Biochemist: Which surface of the target, a DUF2087 domain-containing protein, does this 88-residue minibinder cover?

The target sequence is MNSKLNHFLDKDRKLRSWPAKRSNQRIVLEHLSTNFAEGVEYTEAEINELIKENHTFNDHCFLRRELVDNRLLGRTGDGSRYWKLPLPADREPS

The starting binder is SLKFKELLEEAKKKAEEFGFEFDEEIAEEVVRYIMNIEFAEKLMDELGLSEEDKEEFMFPFIRQAHDASEREIVEMVEAFIEFKKKQQ

Predicted complex (target, then binder):
């Protein structure tokens, strides 16, 4: 599978470090996003809990922002709702 | 250091055990990250910082821990302590 990803995870598959390189940052963020279900709307608190459960360095606000900035999560302007966005490879034209 | 080599060997064993390709450059980056976090935490414990203050220091530091030397970490912790003193 993605061998680079496995270097950044602990034995429970939680993200244990933030990568230095942007391409690797994308890889770990895509992995983190696998914890979100398609077609579900989340509150910010629910997203925060999912992120907290899946990394070890206690920085869920940073990771949530990175997920939004990298187009892996959508949100309302006021931050009341969040939802999973498709990965670029999953957005095949019909 | 001996700790660096031990952690790197653990990373090699993990890659072999779980069957993924070992990438030495990434593994070394991750080991440096882990060691720098542990160094900062241990230093702050030795200097007597509260859990609240340690969390406050770690918040910005976690995002850049892979880029720091031990000397820079000492300087950063010392600067943080001086900042907290002035708030008192």
């Amino acid at each position: 599978m993605n061998s680079k990803l496995n270097h950044f995870l602990d034995k429970d598959r939680k993200l244990r470090s933030w990568p230095a390189k942007r391409s690797n940052q994308r890889i770990v963020l895509e992995h983190l996003s696998t914890n979100f279900a398609e077609g579900v709307e989340y509150t910010e608190a629910e997203i925060n809990e999912l992120i907290k459960e899946n990394h070890t360095f206690n920085d869920h606000c940073f990771l949530r922002r990175e997920l939004v900035d990298n187009r892996l999560l959508g949100r309302t302007g006021d931050g009341s709702r969040y939802w999973k966005l498709p990965l670029p490879a999953d957005r095949e034209p019909s | 250091s001996l700790k660096f080599k031990e952690l790197l060997e653990e990373a090699k064993k993990k890659a072999e055990e779980f069957g993924f390709e070992f990438d030495e450059e990434i593994a070394e980056e991750v080991v440096r990250y882990i060691m720098n976090i542990e160094f900062a935490e241990k230093l702050m414990d030795e200097l007597g910082l509260s859990e609240e203050d340690k969390e406050e220091f770690m918040f910005p530091f976690i995002r850049q821990a892979h880029d720091a030397s031990e000397r820079e970490i000492v300087e950063m912790v010392e600067a943080f302590i001086e900042f907290k003193k002035k708030q008192q």

Structural biologist: It covers the target's N-terminal helix around H7 and F8, the loop from R16 to K21, and a patch including F57, D59 and F62. All the structures and binding changes here are computed, with none measured.

Biochemist: Does the mutant with R63V and H66F bind less well than the starting design?

Structural biologist: Yes, less well, by prediction. In the binder's third helix, R63 forms a salt bridge with target D59 and leans on F62, while H66 rests against target A20. The mutant cannot be placed reliably, so neither replacement can be singled out. The start remains the current lead.

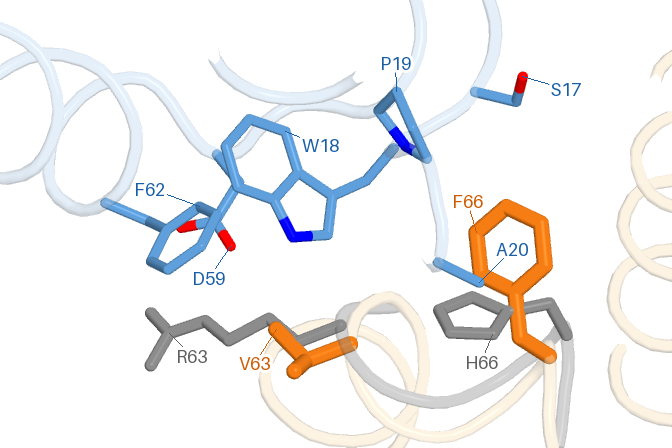
R63V and H66F overlaid on the starting pose near target A20, D59 and F62, with old side chains gray, new ones orange and target residues blue. In every panel, a dashed line is a polar contact in that particular model; the text goes by what most predictions agree on, which may be fewer bonds.

Biochemist: Verdict on F20R with F22M?

Structural biologist: Predicted to be detrimental. Both sit in the loop after the binder's first helix, where F20 lies against target S3, N6 and H7, and F22 only grazes H7. No dependable complex emerges, possibly because arginine is a poor substitute for the ring at 20.

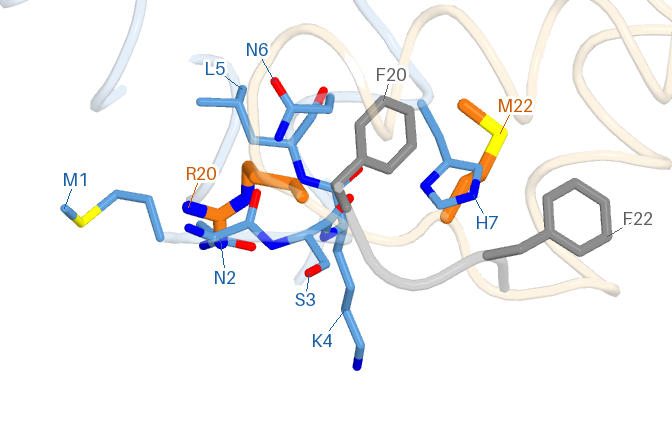
F20R and F22M overlaid on the starting pose beside target S3, N6 and H7.

Biochemist: Could A11E strengthen binding?

Structural biologist: Yes, a large boost is predicted. A11, in the binder's first helix, has no lasting contact, whereas glutamate reaches target R16 and forms a salt bridge. That charge pairing apparently outweighs the loss of binder I34's packing against R16. This mutant becomes the current lead.

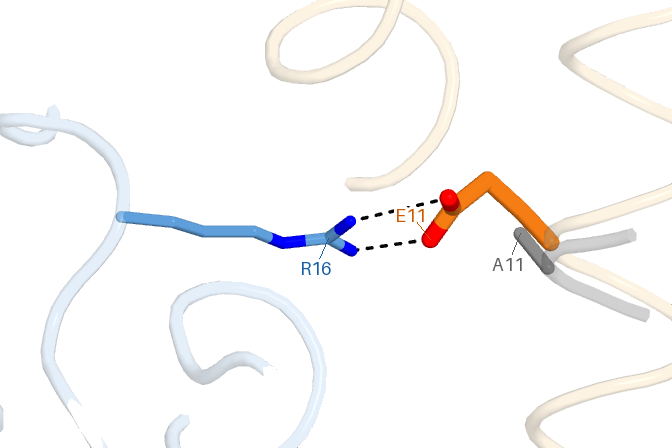
A11E with target R16.

Biochemist: How does F20Y with I26D compare with the current lead in affinity?

Structural biologist: Its predicted affinity falls short. Binder Y20 keeps the ring's contacts with target N6 and H7. In the second helix, binder I26 nestles against target K4, H7 and F8; aspartate still touches the latter two, bridges to K4 and hydrogen-bonds to target N24. Other contacts appear nearby, though binder E21 loses its backbone hydrogen bond to target S3. Putting a charge against aromatic rings may cost more than the new bonds repay, but I26D is not isolated here.

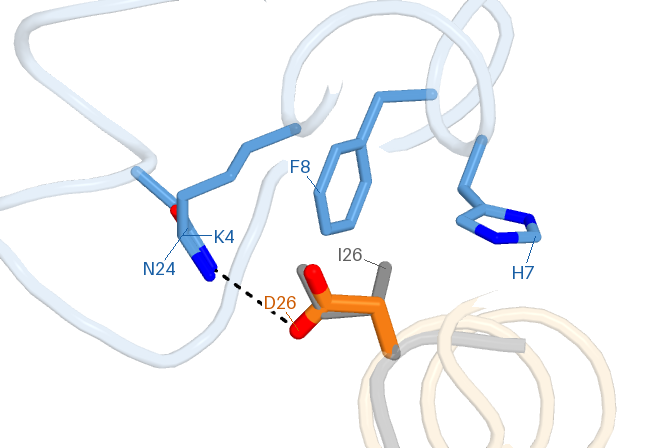
I26D among target K4, H7, F8 and N24.

Biochemist: How does E29L fare?

Structural biologist: Far worse, in the prediction. E29, in the binder's second helix, lies against target A20 and hydrogen-bonds to its backbone. Leucine's side chain cannot make that bond, and the mutant has no convincing placement, which suggests the glutamate is an anchor.

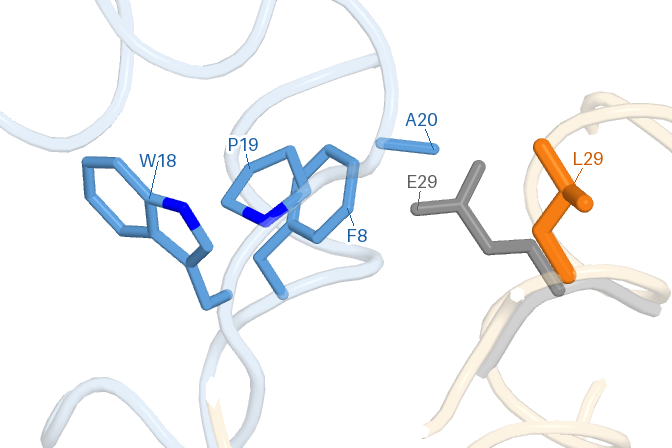
E29L near target W18, P19 and A20.

Biochemist: Should I expect F22T with Y33L to boost binding?

Structural biologist: No, expect a steep decline. Binder F22 only brushes target H7, while Y33, in the second helix, rests on target S17. Two aromatic rings go at once, but the mutant's position is too uncertain to show which loss matters.

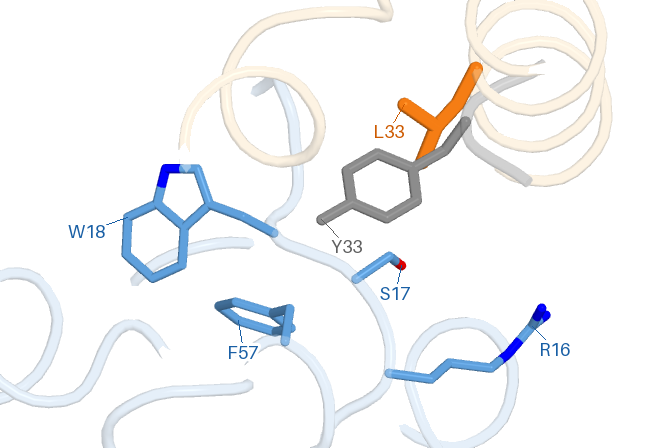
Y33L near target R16, S17, W18 and F57.

Biochemist: Does the mutant with A27E and H66N bind less well than the current lead?

Structural biologist: Yes, far less well, as modelled. A27, in the binder's second helix, lies just within reach of target H7, and binder H66 meets target A20. Glutamate might crowd a space that suits alanine, but without a trustworthy complex that is conjecture.

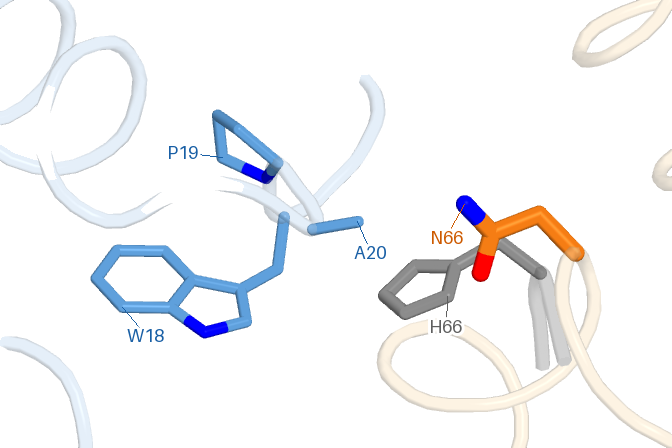
H66N overlaid on the earlier design's pose beside target W18, P19 and A20.

Biochemist: Verdict on F20A with A27R?

Structural biologist: Strongly detrimental, the prediction says. Alanine removes the binder ring that covers target N6 and H7, while arginine adds bulk and charge near H7. Either could disturb the fit against that helix, and no clear binding arrangement remains to distinguish them.

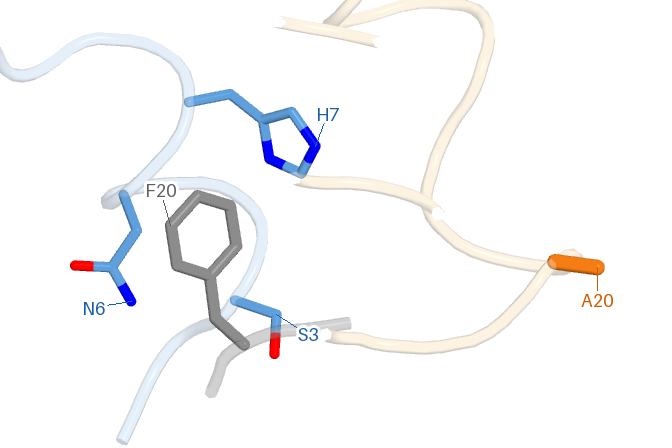
F20A overlaid on the earlier design's pose beside target S3, N6 and H7.

Biochemist: Could R63Q strengthen binding?

Structural biologist: No, predicted binding stays about level. Glutamine gives up the salt bridge with target D59 but still lies against F62. Elsewhere, binder H66 gains packing and a hydrogen bond with target W18, while binder K14 loses its bond to the backbone of target L9. The bridge seems dispensable, or compensated, and the current lead keeps R63.

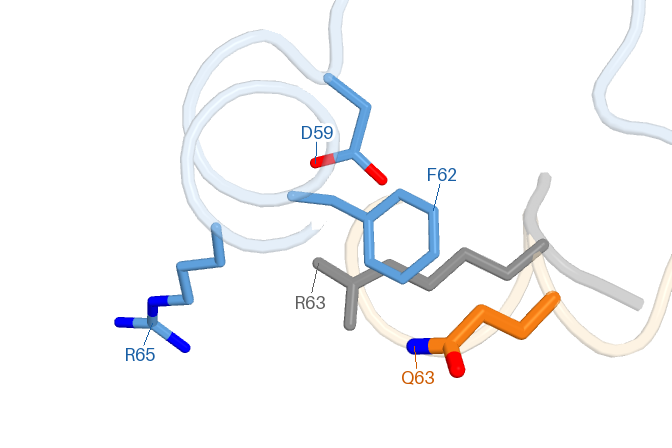
R63Q with target D59, F62 and R65.

Biochemist: How does D23E with I26H compare in affinity?

Structural biologist: It is predicted to fall far short. The binder's loop residue D23 touches target H7 and makes a backbone hydrogen bond with it, beside binder I26 on target K4, H7 and F8. A longer acid and a polar ring may upset that snug fit, though the mutant's own contacts cannot be assigned.

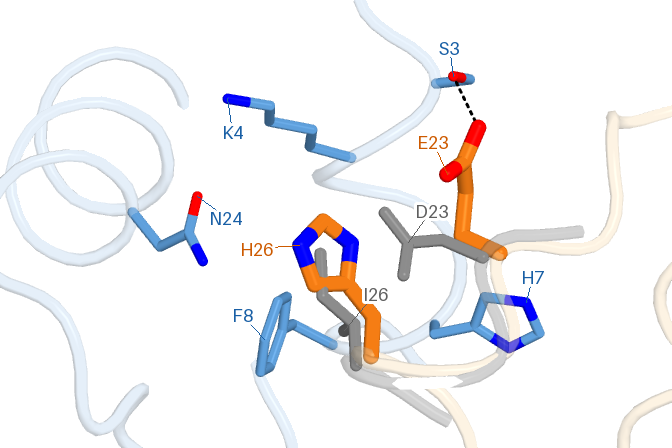
D23E and I26H near target K4, H7, F8 and N24.

Biochemist: How does E25W fare against the current lead?

Structural biologist: It fares worse, as computed. Neither side chain at this second-helix position holds a steady target contact in this comparison. Binder V30 gains contact with target R16, but binder E21 loses its bond to target S3, and binder F59 parts from target D59. The local contacts do not explain the decline.

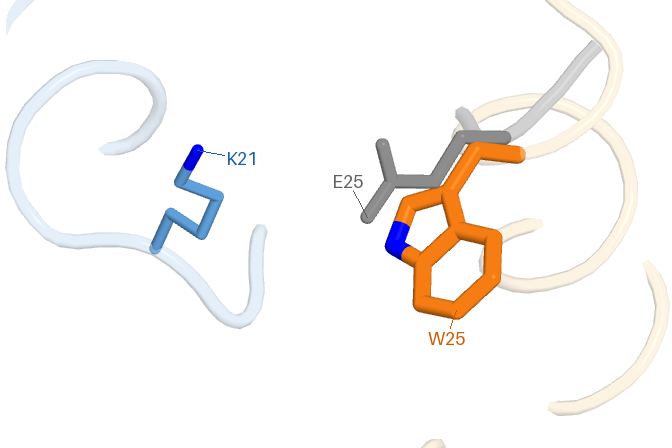
E25W near target K21.

Biochemist: Should I expect a boost from V30L with R63I?

Structural biologist: No, expect a decline. In the binder's second helix, V30 touches target F8, and leucine reaches H7 as well. Binder I63 keeps target F62 but loses the D59 bridge, and the bond from binder E21 to target S3 goes too. R63Q loses that bridge at no predicted cost, so crowding by leucine or isoleucine's branched shape seems a likelier cause.

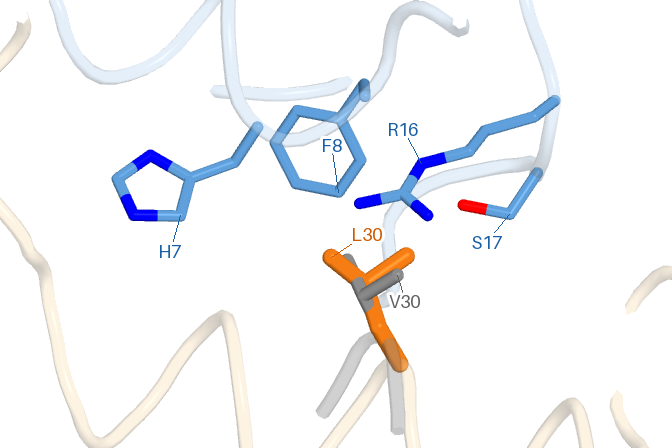
V30L near target H7, F8, R16 and S17.

Biochemist: Does the mutant with F20Y and F59R bind less well than the current lead?

Structural biologist: No, it is predicted to bind better. Binder Y20 still covers target N6 and H7, and R59, in the third helix, lies against target D59 as phenylalanine does. A positive side chain plausibly suits that acidic neighbour, although the unchanged contacts leave the credit unassigned. Both replacements join A11E in the current lead.

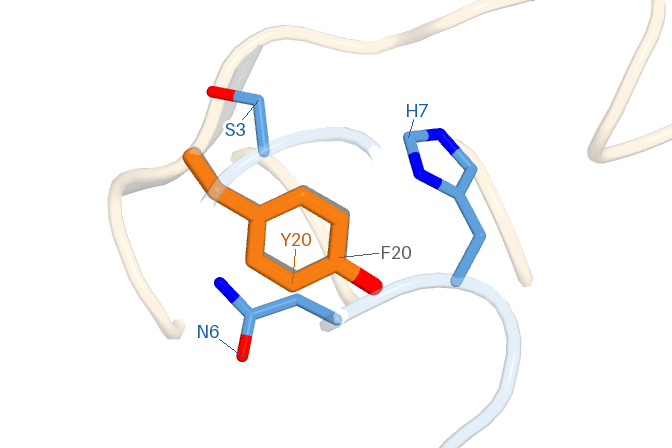
F20Y with target S3, N6 and H7.

Biochemist: Verdict on F22L with Y33S?

Structural biologist: Beneficial, by prediction. Binder L22 skims target H7 just as F22 does, and binder S33 retains only a glancing contact with target S17. Meanwhile, binder K14 gains a hydrogen bond to the backbone of target N6, and binder Y20 reaches target S3, so the binder may settle better against that helix. Both replacements are kept. Neither ring appears essential, despite the result for F22T with Y33L; the choice of substitutes matters.

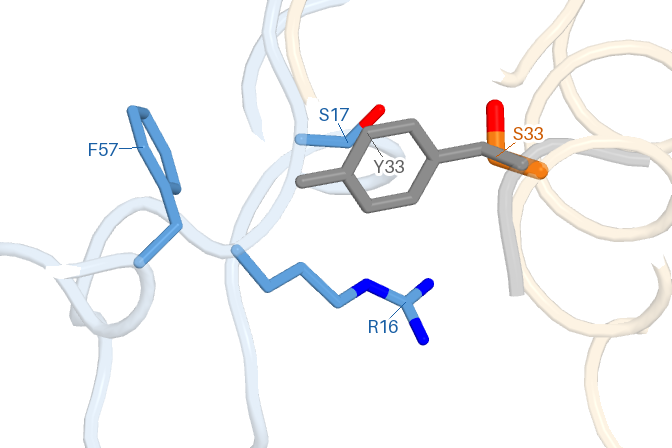
Y33S near target R16, S17 and F57.

Biochemist: Could R59V with H66V strengthen binding?

Structural biologist: No, it is predicted to reduce binding. Binder V59 still touches target N58 and D59, and binder V66 still meets target A20. What disappears is the hydrogen bond that R59 makes to the backbone of target N58 in the current lead. Losing that bond and the charge is a plausible cause, though V66 may contribute.

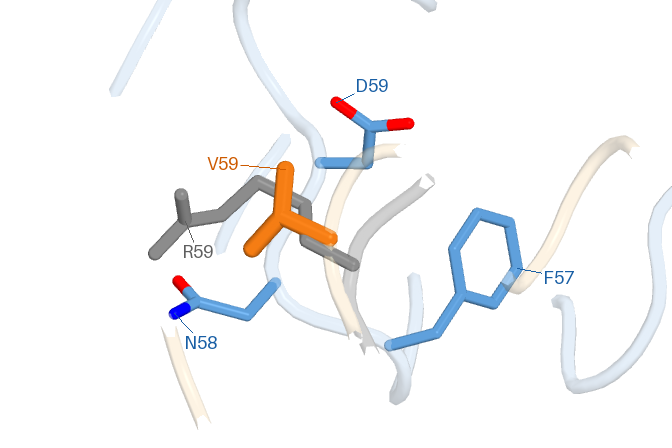
R59V with target F57, N58 and D59.

Biochemist: How does F18E with H66S compare with the current lead in affinity?

Structural biologist: It outperforms it in the prediction, and both replacements are kept. F18, in the binder's first helix, rests on target K11, and binder H66 on target A20; their successors hardly reach those partners. Binder K14 gains packing against target R16. An added acid may suit this basic region, but the contacts alone do not account for the gain.

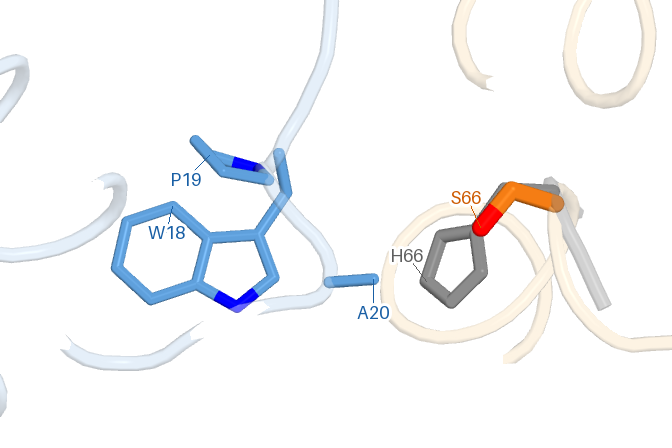
H66S near target W18, P19 and A20.

Biochemist: Which design comes out best overall?

Structural biologist: The one carrying A11E, F18E, F20Y, F22L, Y33S, F59R and H66S. It is predicted to bind far better than the start, with a confidently modelled interface.

Its sequence is SLKFKELLEEEKKKAEEEGYELDEEIAEEVVRSIMNIEFAEKLMDELGLSEEDKEEFMRPFIRQASDASEREIVEMVEAFIEFKKKQQ

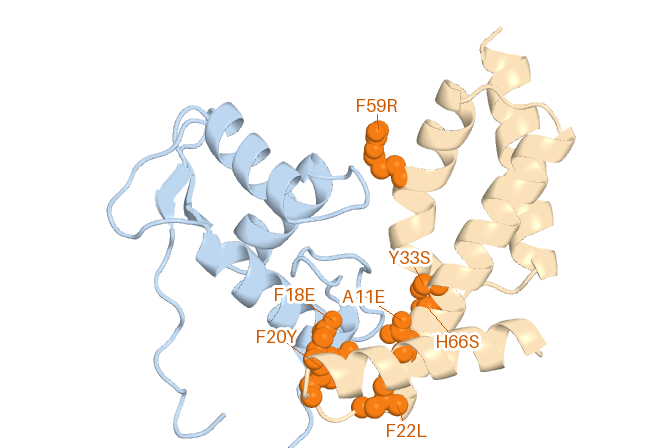
The whole final complex, with the target pale blue, the binder pale orange and side chains that differ from the start as orange spheres.

Biochemist: So what does this target want from a binder?

Structural biologist: Along the target's basic loop, the predictions favor glutamates: binder E11 pairing with target R16, and binder E29 bonding to the backbone of target A20. Single replacements support both, and also favor E25, which pairs with target K21 in the final complex, over tryptophan.

Against the target's N-terminal helix, they favor an aromatic ring at binder position 20 and compact hydrophobic side chains at 26 and 30, with hydrogen bonds from binder K14 and D23. On the remaining patch, binder E55 and R59 bond to target N58, and binder I62 covers target F57. Either arginine or glutamine at binder position 63 can lie along target F62. Small serines are accommodated at binder positions 33 and 66.

The predictions argue against leucine at binder position 29. More tentatively, since these replacements come in pairs, they disfavor losing the ring at 20, polar residues at 26, long charged ones at 27, extra bulk at 30, and branched hydrophobic ones at 59 or 63.